# Antibody Fv variants against a bacterial HPt domain-containing protein

Target, a bacterial HPt domain-containing protein: MLNWDYLNEISGGDSEFIAELLNDFLNSAPALLAQIEQAIARDDAAALTRAAHTLKGSARSIGAESLAEYALALEQLGKSGQLANAPEAWQSLSEQWTQLQRYLDAHLQRNAA

Starting Fv, with heavy (HC) and light (LC) chains each numbered sequentially: VH: QITLKESGPTLVKPTQTLTLTCSFSGFSLFTDGDDFGWIRQPPGKALEWLALIEWNDNKGHTTSLKTRLTISKDTSKNQVVLTMTNMDPVDTATYYCARDDFTSIDPLIGLAIWGQGTTVTVSS VL: ELVLTQPPSVSAAPGQKVTISCSGSSSYLRVHEVSWYQQLPGTAPKLLIYDDNERPSGIPDRFSGSKSGTSATLGITGLQTGDEADYYCGTEHALRLIHVFGGGTELTVL

None of these binders has been made or tested, and every structure and effect on binding described here is a prediction.

## Step 1: HC Asp32→Ser and HC Ile105→Arg

HC Asp32 lies in CDR-H1 and HC Ile105 in CDR-H3, and neither holds a consistent contact with the target. The double mutant scores above the start and becomes the current lead. The new residues make no lasting contact either, so the contacts do not explain the gain, and neither mutation can be credited alone.

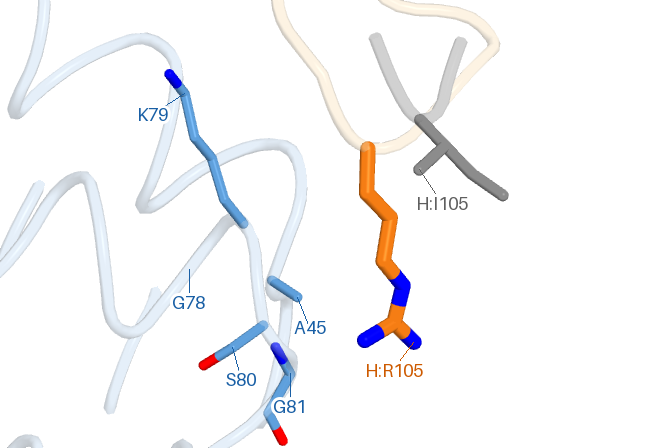
HC Ile105→Arg, with the old side chain in gray, the new one in orange, and target Ala45 and Gly78 to Gly81 in blue. In every panel, a dashed line is a polar contact in that particular model; the text goes by what most predictions agree on, which may be fewer bonds.

## Step 2: HC Glu54→Asn

In CDR-H2, HC Glu54 only grazes target Thr54. The asparagine variant scores far above the current lead and replaces it. HC Asn54 has no regular partner, but hydrogen bonds appear from HC Asn56 to target Gln35 and from HC Arg105 to the backbone of target Ser80. Removing a charge that has no counterpart on the target may let the surrounding loops settle closer.

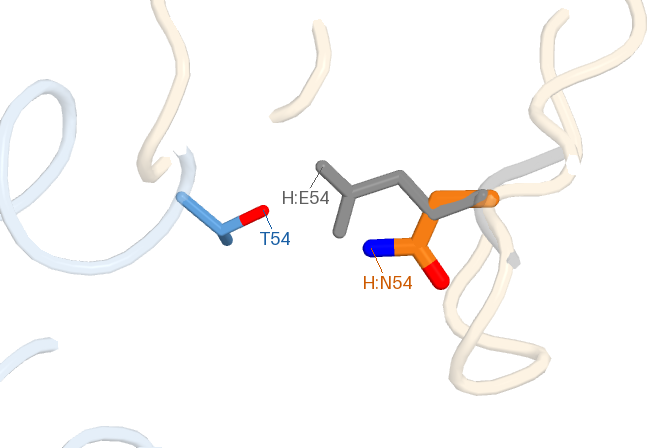
HC Glu54→Asn beside target Thr54.

## Step 3: LC Val31→Tyr

LC Val31, in CDR-L1, rests against target Tyr6. The mutation is predicted to be neutral and is not kept. Tyrosine meets the same target residue, which suggests that its extra surface adds little to what valine provides.

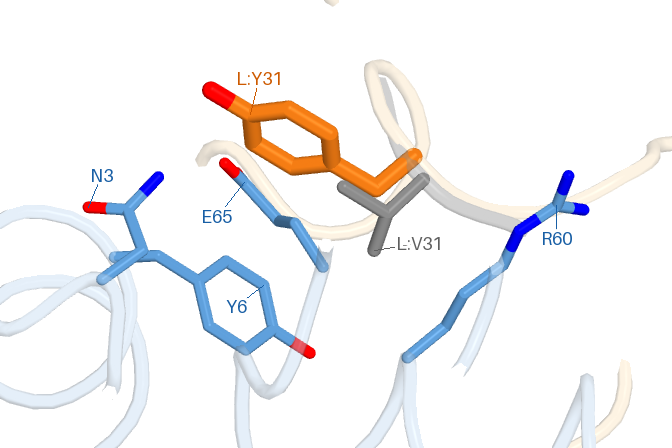
LC Val31→Tyr with target Asn3, Tyr6, Arg60 and Glu65.

## Step 4: HC Arg105→Glu

In the current lead, HC Arg105 lies against target Lys79 and hydrogen-bonds to the backbone of target Ser80. Reversing its charge makes no clear difference to the prediction, so arginine stays. The glutamate finds no stable partner, not even that lysine, implying that the arginine's contacts are worth little.

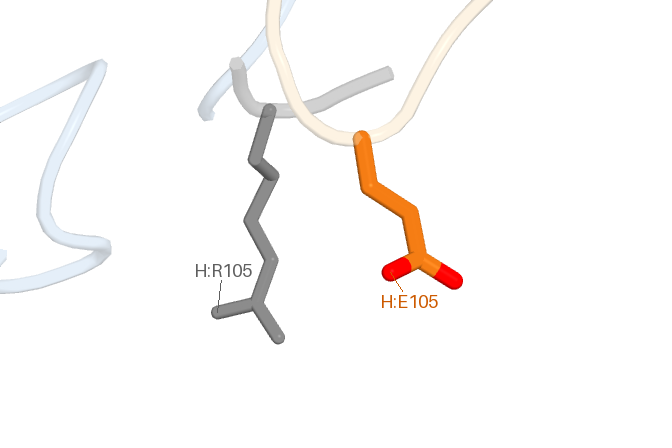
HC Arg105→Glu, with the old binder overlaid on the new pose and no target residue near enough to draw.

## Step 5: HC Arg105→Tyr

An aromatic ring now replaces the arginine that reaches target Lys79 and Ser80. This variant scores level with the current lead and is set aside. The tyrosine does not engage the target, and HC Pro107 loses its packing against target Thr49 and Lys79. This stretch of CDR-H3 seems able to loosen at little cost.

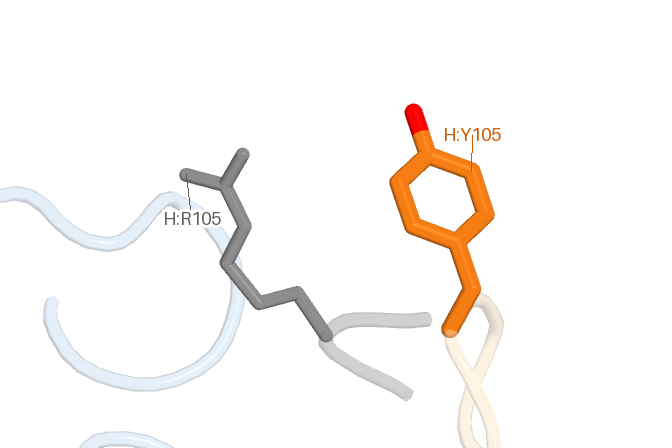
HC Arg105→Tyr, with the old binder superposed on the new pose and no target residue in range.

## Step 6: HC Phe102→Asp and LC Leu95→Asn

HC Phe102, in CDR-H3, lies across target Thr49, Arg50 and His53. LC Leu95, in CDR-L3, nestles among target Leu21, Asp24, Phe25, Ser58 and Ser61. Together the mutations are predicted to be strongly deleterious, and they are dropped. The binder can no longer be placed reliably, so its new contacts are unknown. Putting polar groups at hydrophobic packing sites is the likely cause, though this step cannot divide the loss between them.

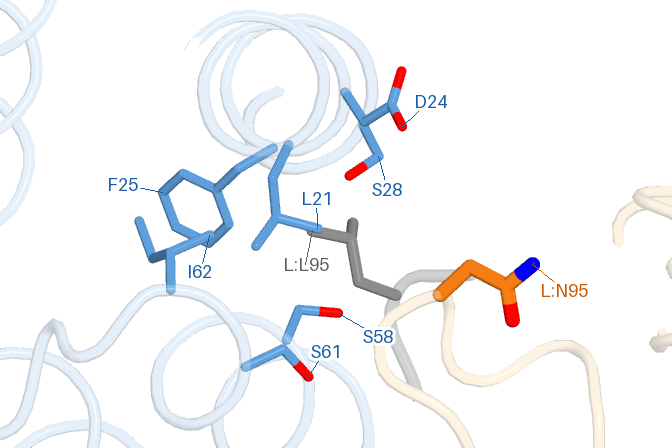
LC Leu95→Asn, with the variant laid onto the earlier pose, among target residues including Leu21, Phe25 and Ser61.

## Step 7: LC Leu95→Tyr

This time LC Leu95 changes alone, in its niche by target Leu21, Phe25 and Ser61. The variant scores far below the current lead, and leucine is retained. Again there is no trustworthy pose to inspect. A reasonable inference is that the site suits a compact nonpolar side chain, with tyrosine too bulky and asparagine probably too polar.

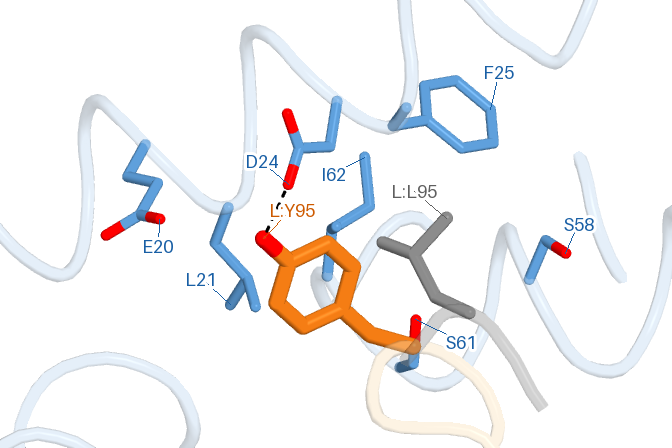
LC Leu95→Tyr among target residues including Leu21, Asp24, Phe25, Ser58 and Ser61.

## Step 8: HC Phe102→Lys

The ring of HC Phe102 covers target Thr49, Arg50 and His53. Lysine here is predicted to be deleterious and is not adopted. It keeps only the contact with target His53, while HC Gly33, Asp35 and Asp100 all lose their hold on target Arg50. A new salt bridge from HC Asp106 to target Lys79 does not compensate. The ring probably helps position the target arginine for its partners, whereas a nearby positive charge would repel it.

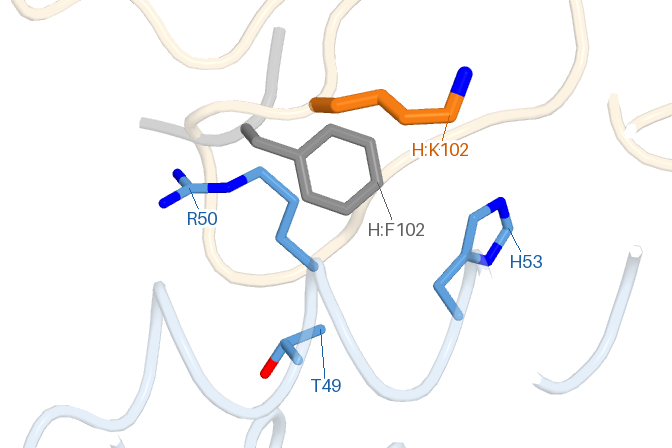
HC Phe102→Lys with target Thr49, Arg50 and His53.

## Step 9: LC Arg96→Gln

LC Arg96, in CDR-L3, forms salt bridges with target Glu20 and Asp24 and touches target Leu21. Glutamine scores about the same, leaving the current lead in place. It leans on target Phe17 and Leu21, and the backbone of LC Ser27 gains a hydrogen bond to target Glu9. These contacts may offset the loss, or the salt bridges may contribute little, as is common where water competes for charges.

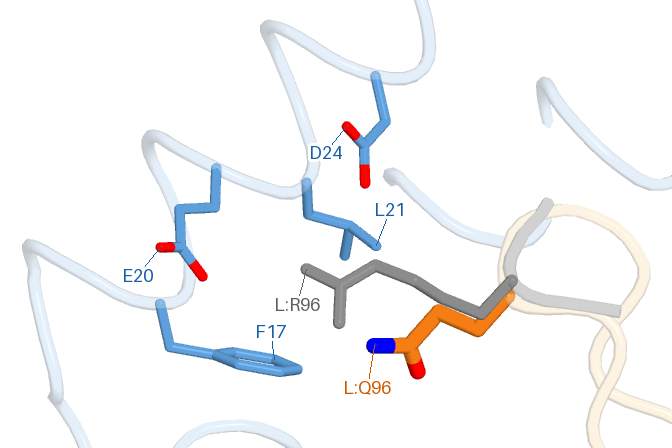
LC Arg96→Gln with target Phe17, Glu20, Leu21 and Asp24.

## Step 10: HC Arg105→Ala

The side chain that meets target Lys79 and Ser80 is cut back to a methyl group. The predicted effect is neutral, and the mutation is not carried forward. Alanine makes no persistent contact, and HC Pro107 slips off target Thr49. Side-chain length appears unimportant at HC position 105.

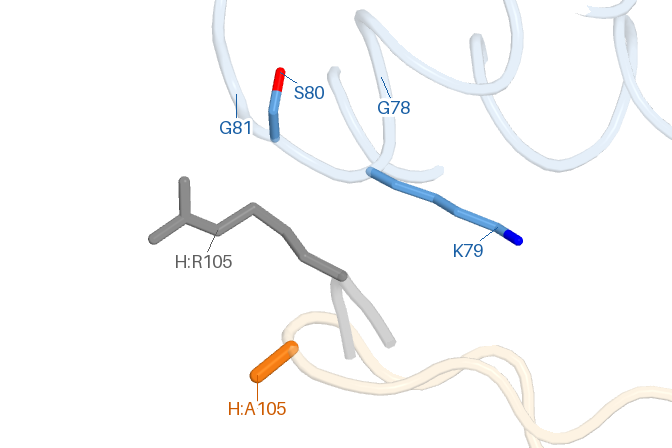
HC Arg105→Ala near target Gly78, Lys79, Ser80 and Gly81.

## Step 11: HC Asp35→Gly

HC Asp35, in CDR-H1, forms a salt bridge with target Arg50. With glycine, the design scores far below the current lead and is discarded. The bridge disappears, and HC Trp55 loses its packing against target Ala51 and Thr54, along with its hydrogen bond to the latter. The aspartate thus seems both to pair a charge and to help seat the tryptophan, although glycine's flexibility could also contribute.

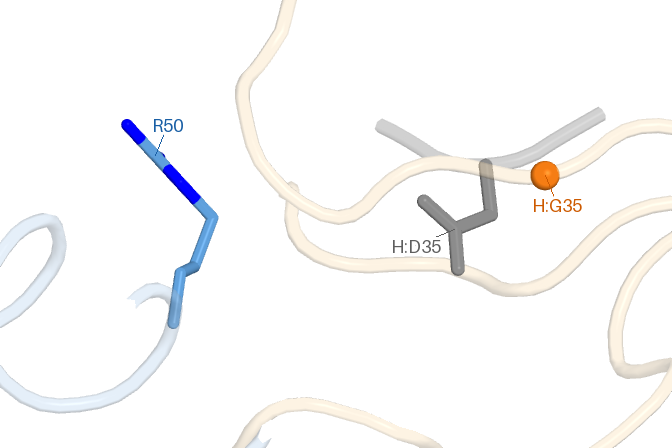
HC Asp35→Gly beside target Arg50.

## Step 12: HC Asp100→Asn and HC Pro107→Arg

Within CDR-H3, HC Asp100 pairs with target Arg50, and HC Pro107 touches target Thr49 and Lys79. The combination is predicted to be deleterious and is not kept. HC Asn100 loses the salt bridge, while HC Arg107 reaches target Ala46, Thr49 and Lys79. The hydrogen bonds from HC Trp55 and Arg105 vanish, and LC Asp51 comes close to the like-charged target Glu75. The missing bridge is a plausible cause, but losing proline's rigidity may matter too.

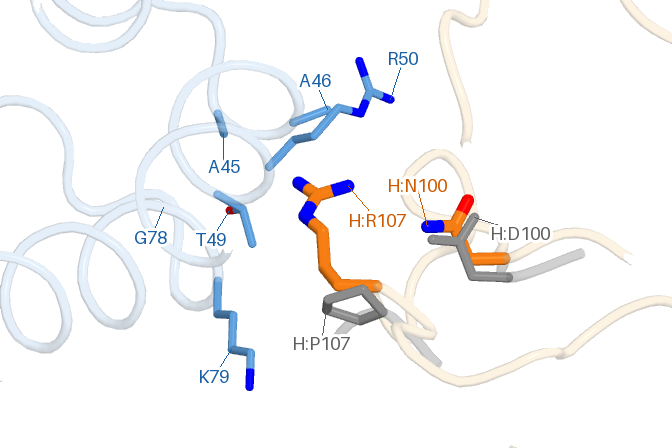
HC Pro107→Arg and HC Asp100→Asn with target residues including Ala46, Thr49, Arg50 and Lys79.

## Step 13: HC Ile109→Asp

HC Ile109, also in CDR-H3, sits against target His53. The variant scores on a par with the current lead, which stands. Aspartate still touches the histidine and adds a hydrogen bond to it, while HC Arg105 loses its bond to target Ser80 and HC Pro107 leaves target Thr49. Histidine accepts polar and nonpolar neighbors, which may explain the even trade.

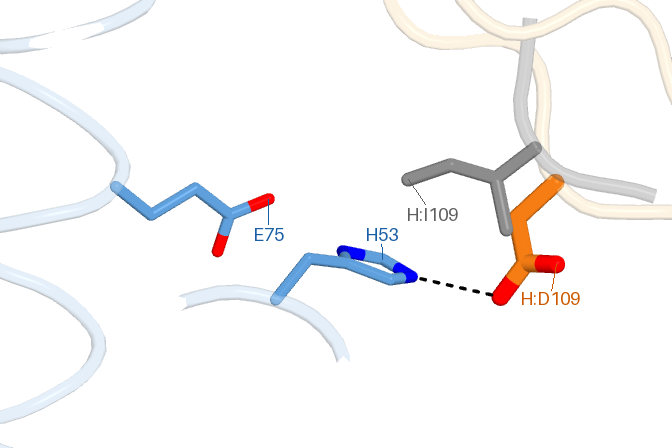
HC Ile109→Asp with target His53 and Glu75.

## Step 14: HC Asp35→Leu and HC Phe102→Ile

Both original residues engage target Arg50, HC Asp35 by charge and HC Phe102 by packing that extends to target Thr49 and His53. The prediction is strongly deleterious, so neither mutation stays. Leucine finds no steady partner, and isoleucine touches only target Arg50. HC Trp55 parts from target Ala51, and both it and HC Arg105 lose their hydrogen bonds. The resemblance to step 11 suggests that losing the aspartate could be enough, leaving isoleucine's share uncertain.

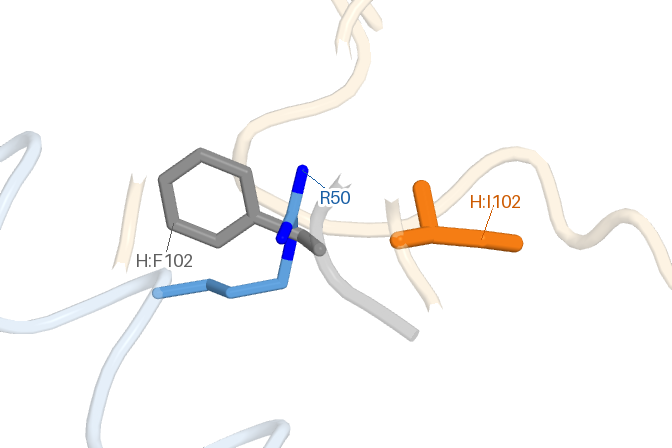
HC Phe102→Ile beside target Arg50, with the old binder overlaid on the new pose.

## Step 15: HC Arg105→Gly and LC His99→Tyr

HC Arg105 contacts target Lys79 and Ser80, whereas LC His99, in CDR-L3, has no consistent target partner. The pair is predicted to be neutral, and the current lead is unchanged. Neither new residue settles against the target. Unless their effects cancel, both positions appear tolerant.

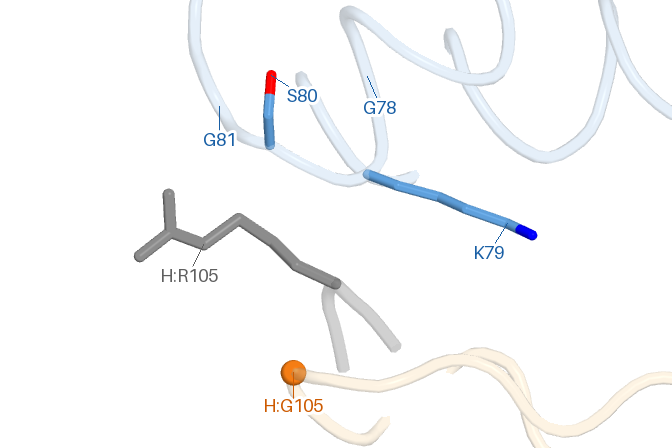
HC Arg105→Gly near target Gly78 to Gly81.

## Step 16: HC Gly33→Arg

HC Gly33, in CDR-H1, hydrogen-bonds to target Arg50 through its backbone. Arginine is predicted to be beneficial, and this variant becomes the current lead. The backbone bond survives, and the new side chain runs along target Ala46, Ala47 and Arg50 and forms a salt bridge with target Asp44. HC Arg105 also gains a hydrogen bond to the backbone of target Lys79. The benefit probably comes from enlarging an existing patch without disturbing it.

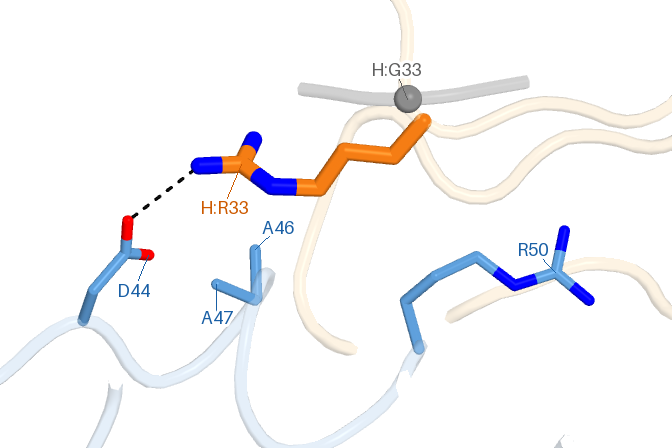
HC Gly33→Arg with target Asp44, Ala46, Ala47 and Arg50.

## Step 17: LC His32→Glu

LC His32, in CDR-L1, lies against target Arg60 and Ser61. Glutamate scores about even with the current lead and is not adopted. It hydrogen-bonds to target Ser61, while LC Ser27 gains packing against target Tyr6 and Glu9, and LC Tyr28 against target Ile10. No salt bridge forms between the new glutamate and target Arg60, and the loop seems to exchange contacts of similar value.

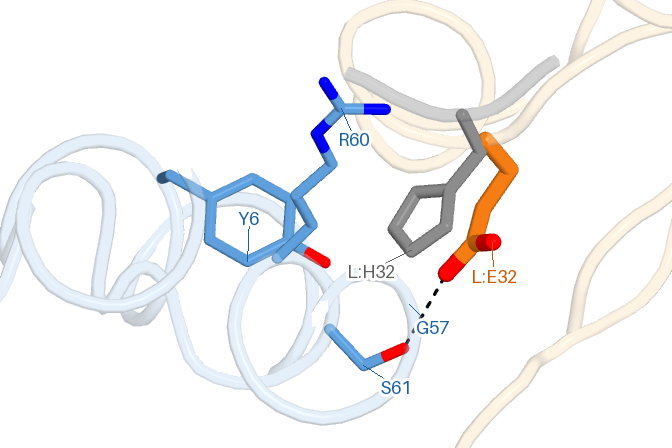
LC His32→Glu with target Tyr6, Gly57, Arg60 and Ser61.

## The final design and what this target wants

The best design is the lead from step 16: VH: QITLKESGPTLVKPTQTLTLTCSFSGFSLFTSRDDFGWIRQPPGKALEWLALINWNDNKGHTTSLKTRLTISKDTSKNQVVLTMTNMDPVDTATYYCARDDFTSRDPLIGLAIWGQGTTVTVSS VL: ELVLTQPPSVSAAPGQKVTISCSGSSSYLRVHEVSWYQQLPGTAPKLLIYDDNERPSGIPDRFSGSKSGTSATLGITGLQTGDEADYYCGTEHALRLIHVFGGGTELTVL

It carries HC Asp32→Ser, Gly33→Arg, Glu54→Asn and Ile105→Arg, with the LC unchanged. It scores far above the start, and its interface is predicted with confidence.

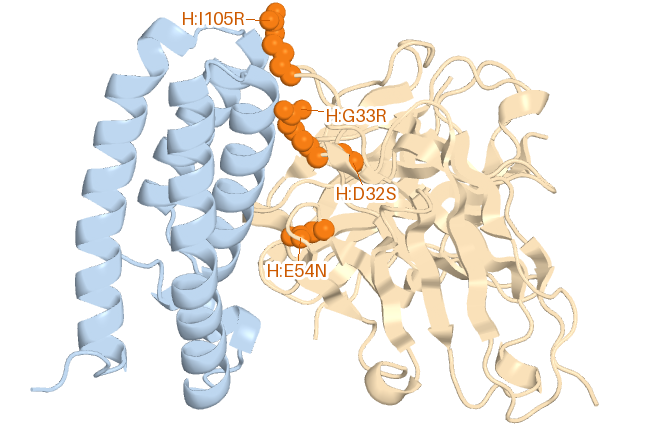
The final complex, with the target in pale blue, the binder in pale orange and side chains that differ from the start as orange spheres.

The predictions favor a heavy chain built around target Arg50. That means aspartate at HC 35, probably another at HC 100, and phenylalanine at HC 102. HC Trp55 packs alongside, and its contacts erode in several poorer variants, although it is never mutated itself. Arginine at HC 33 extends the patch to target Asp44, and neutral asparagine is much preferred to glutamate at HC 54. On the light chain, the predictions favor leucine at LC 95, apparently as a compact hydrophobic plug beside target Leu21 and Phe25.

Other positions make contacts without appearing to carry the interface. HC 105 and 109 and LC 31, 32 and 96 accept the substitutions tried against the current lead with little predicted change, even when hydrogen bonds or salt bridges come and go. The changes to avoid, by these predictions, are removing the acidic partners of target Arg50, putting a positive charge at HC 102, and placing a bulky or polar side chain at LC 95.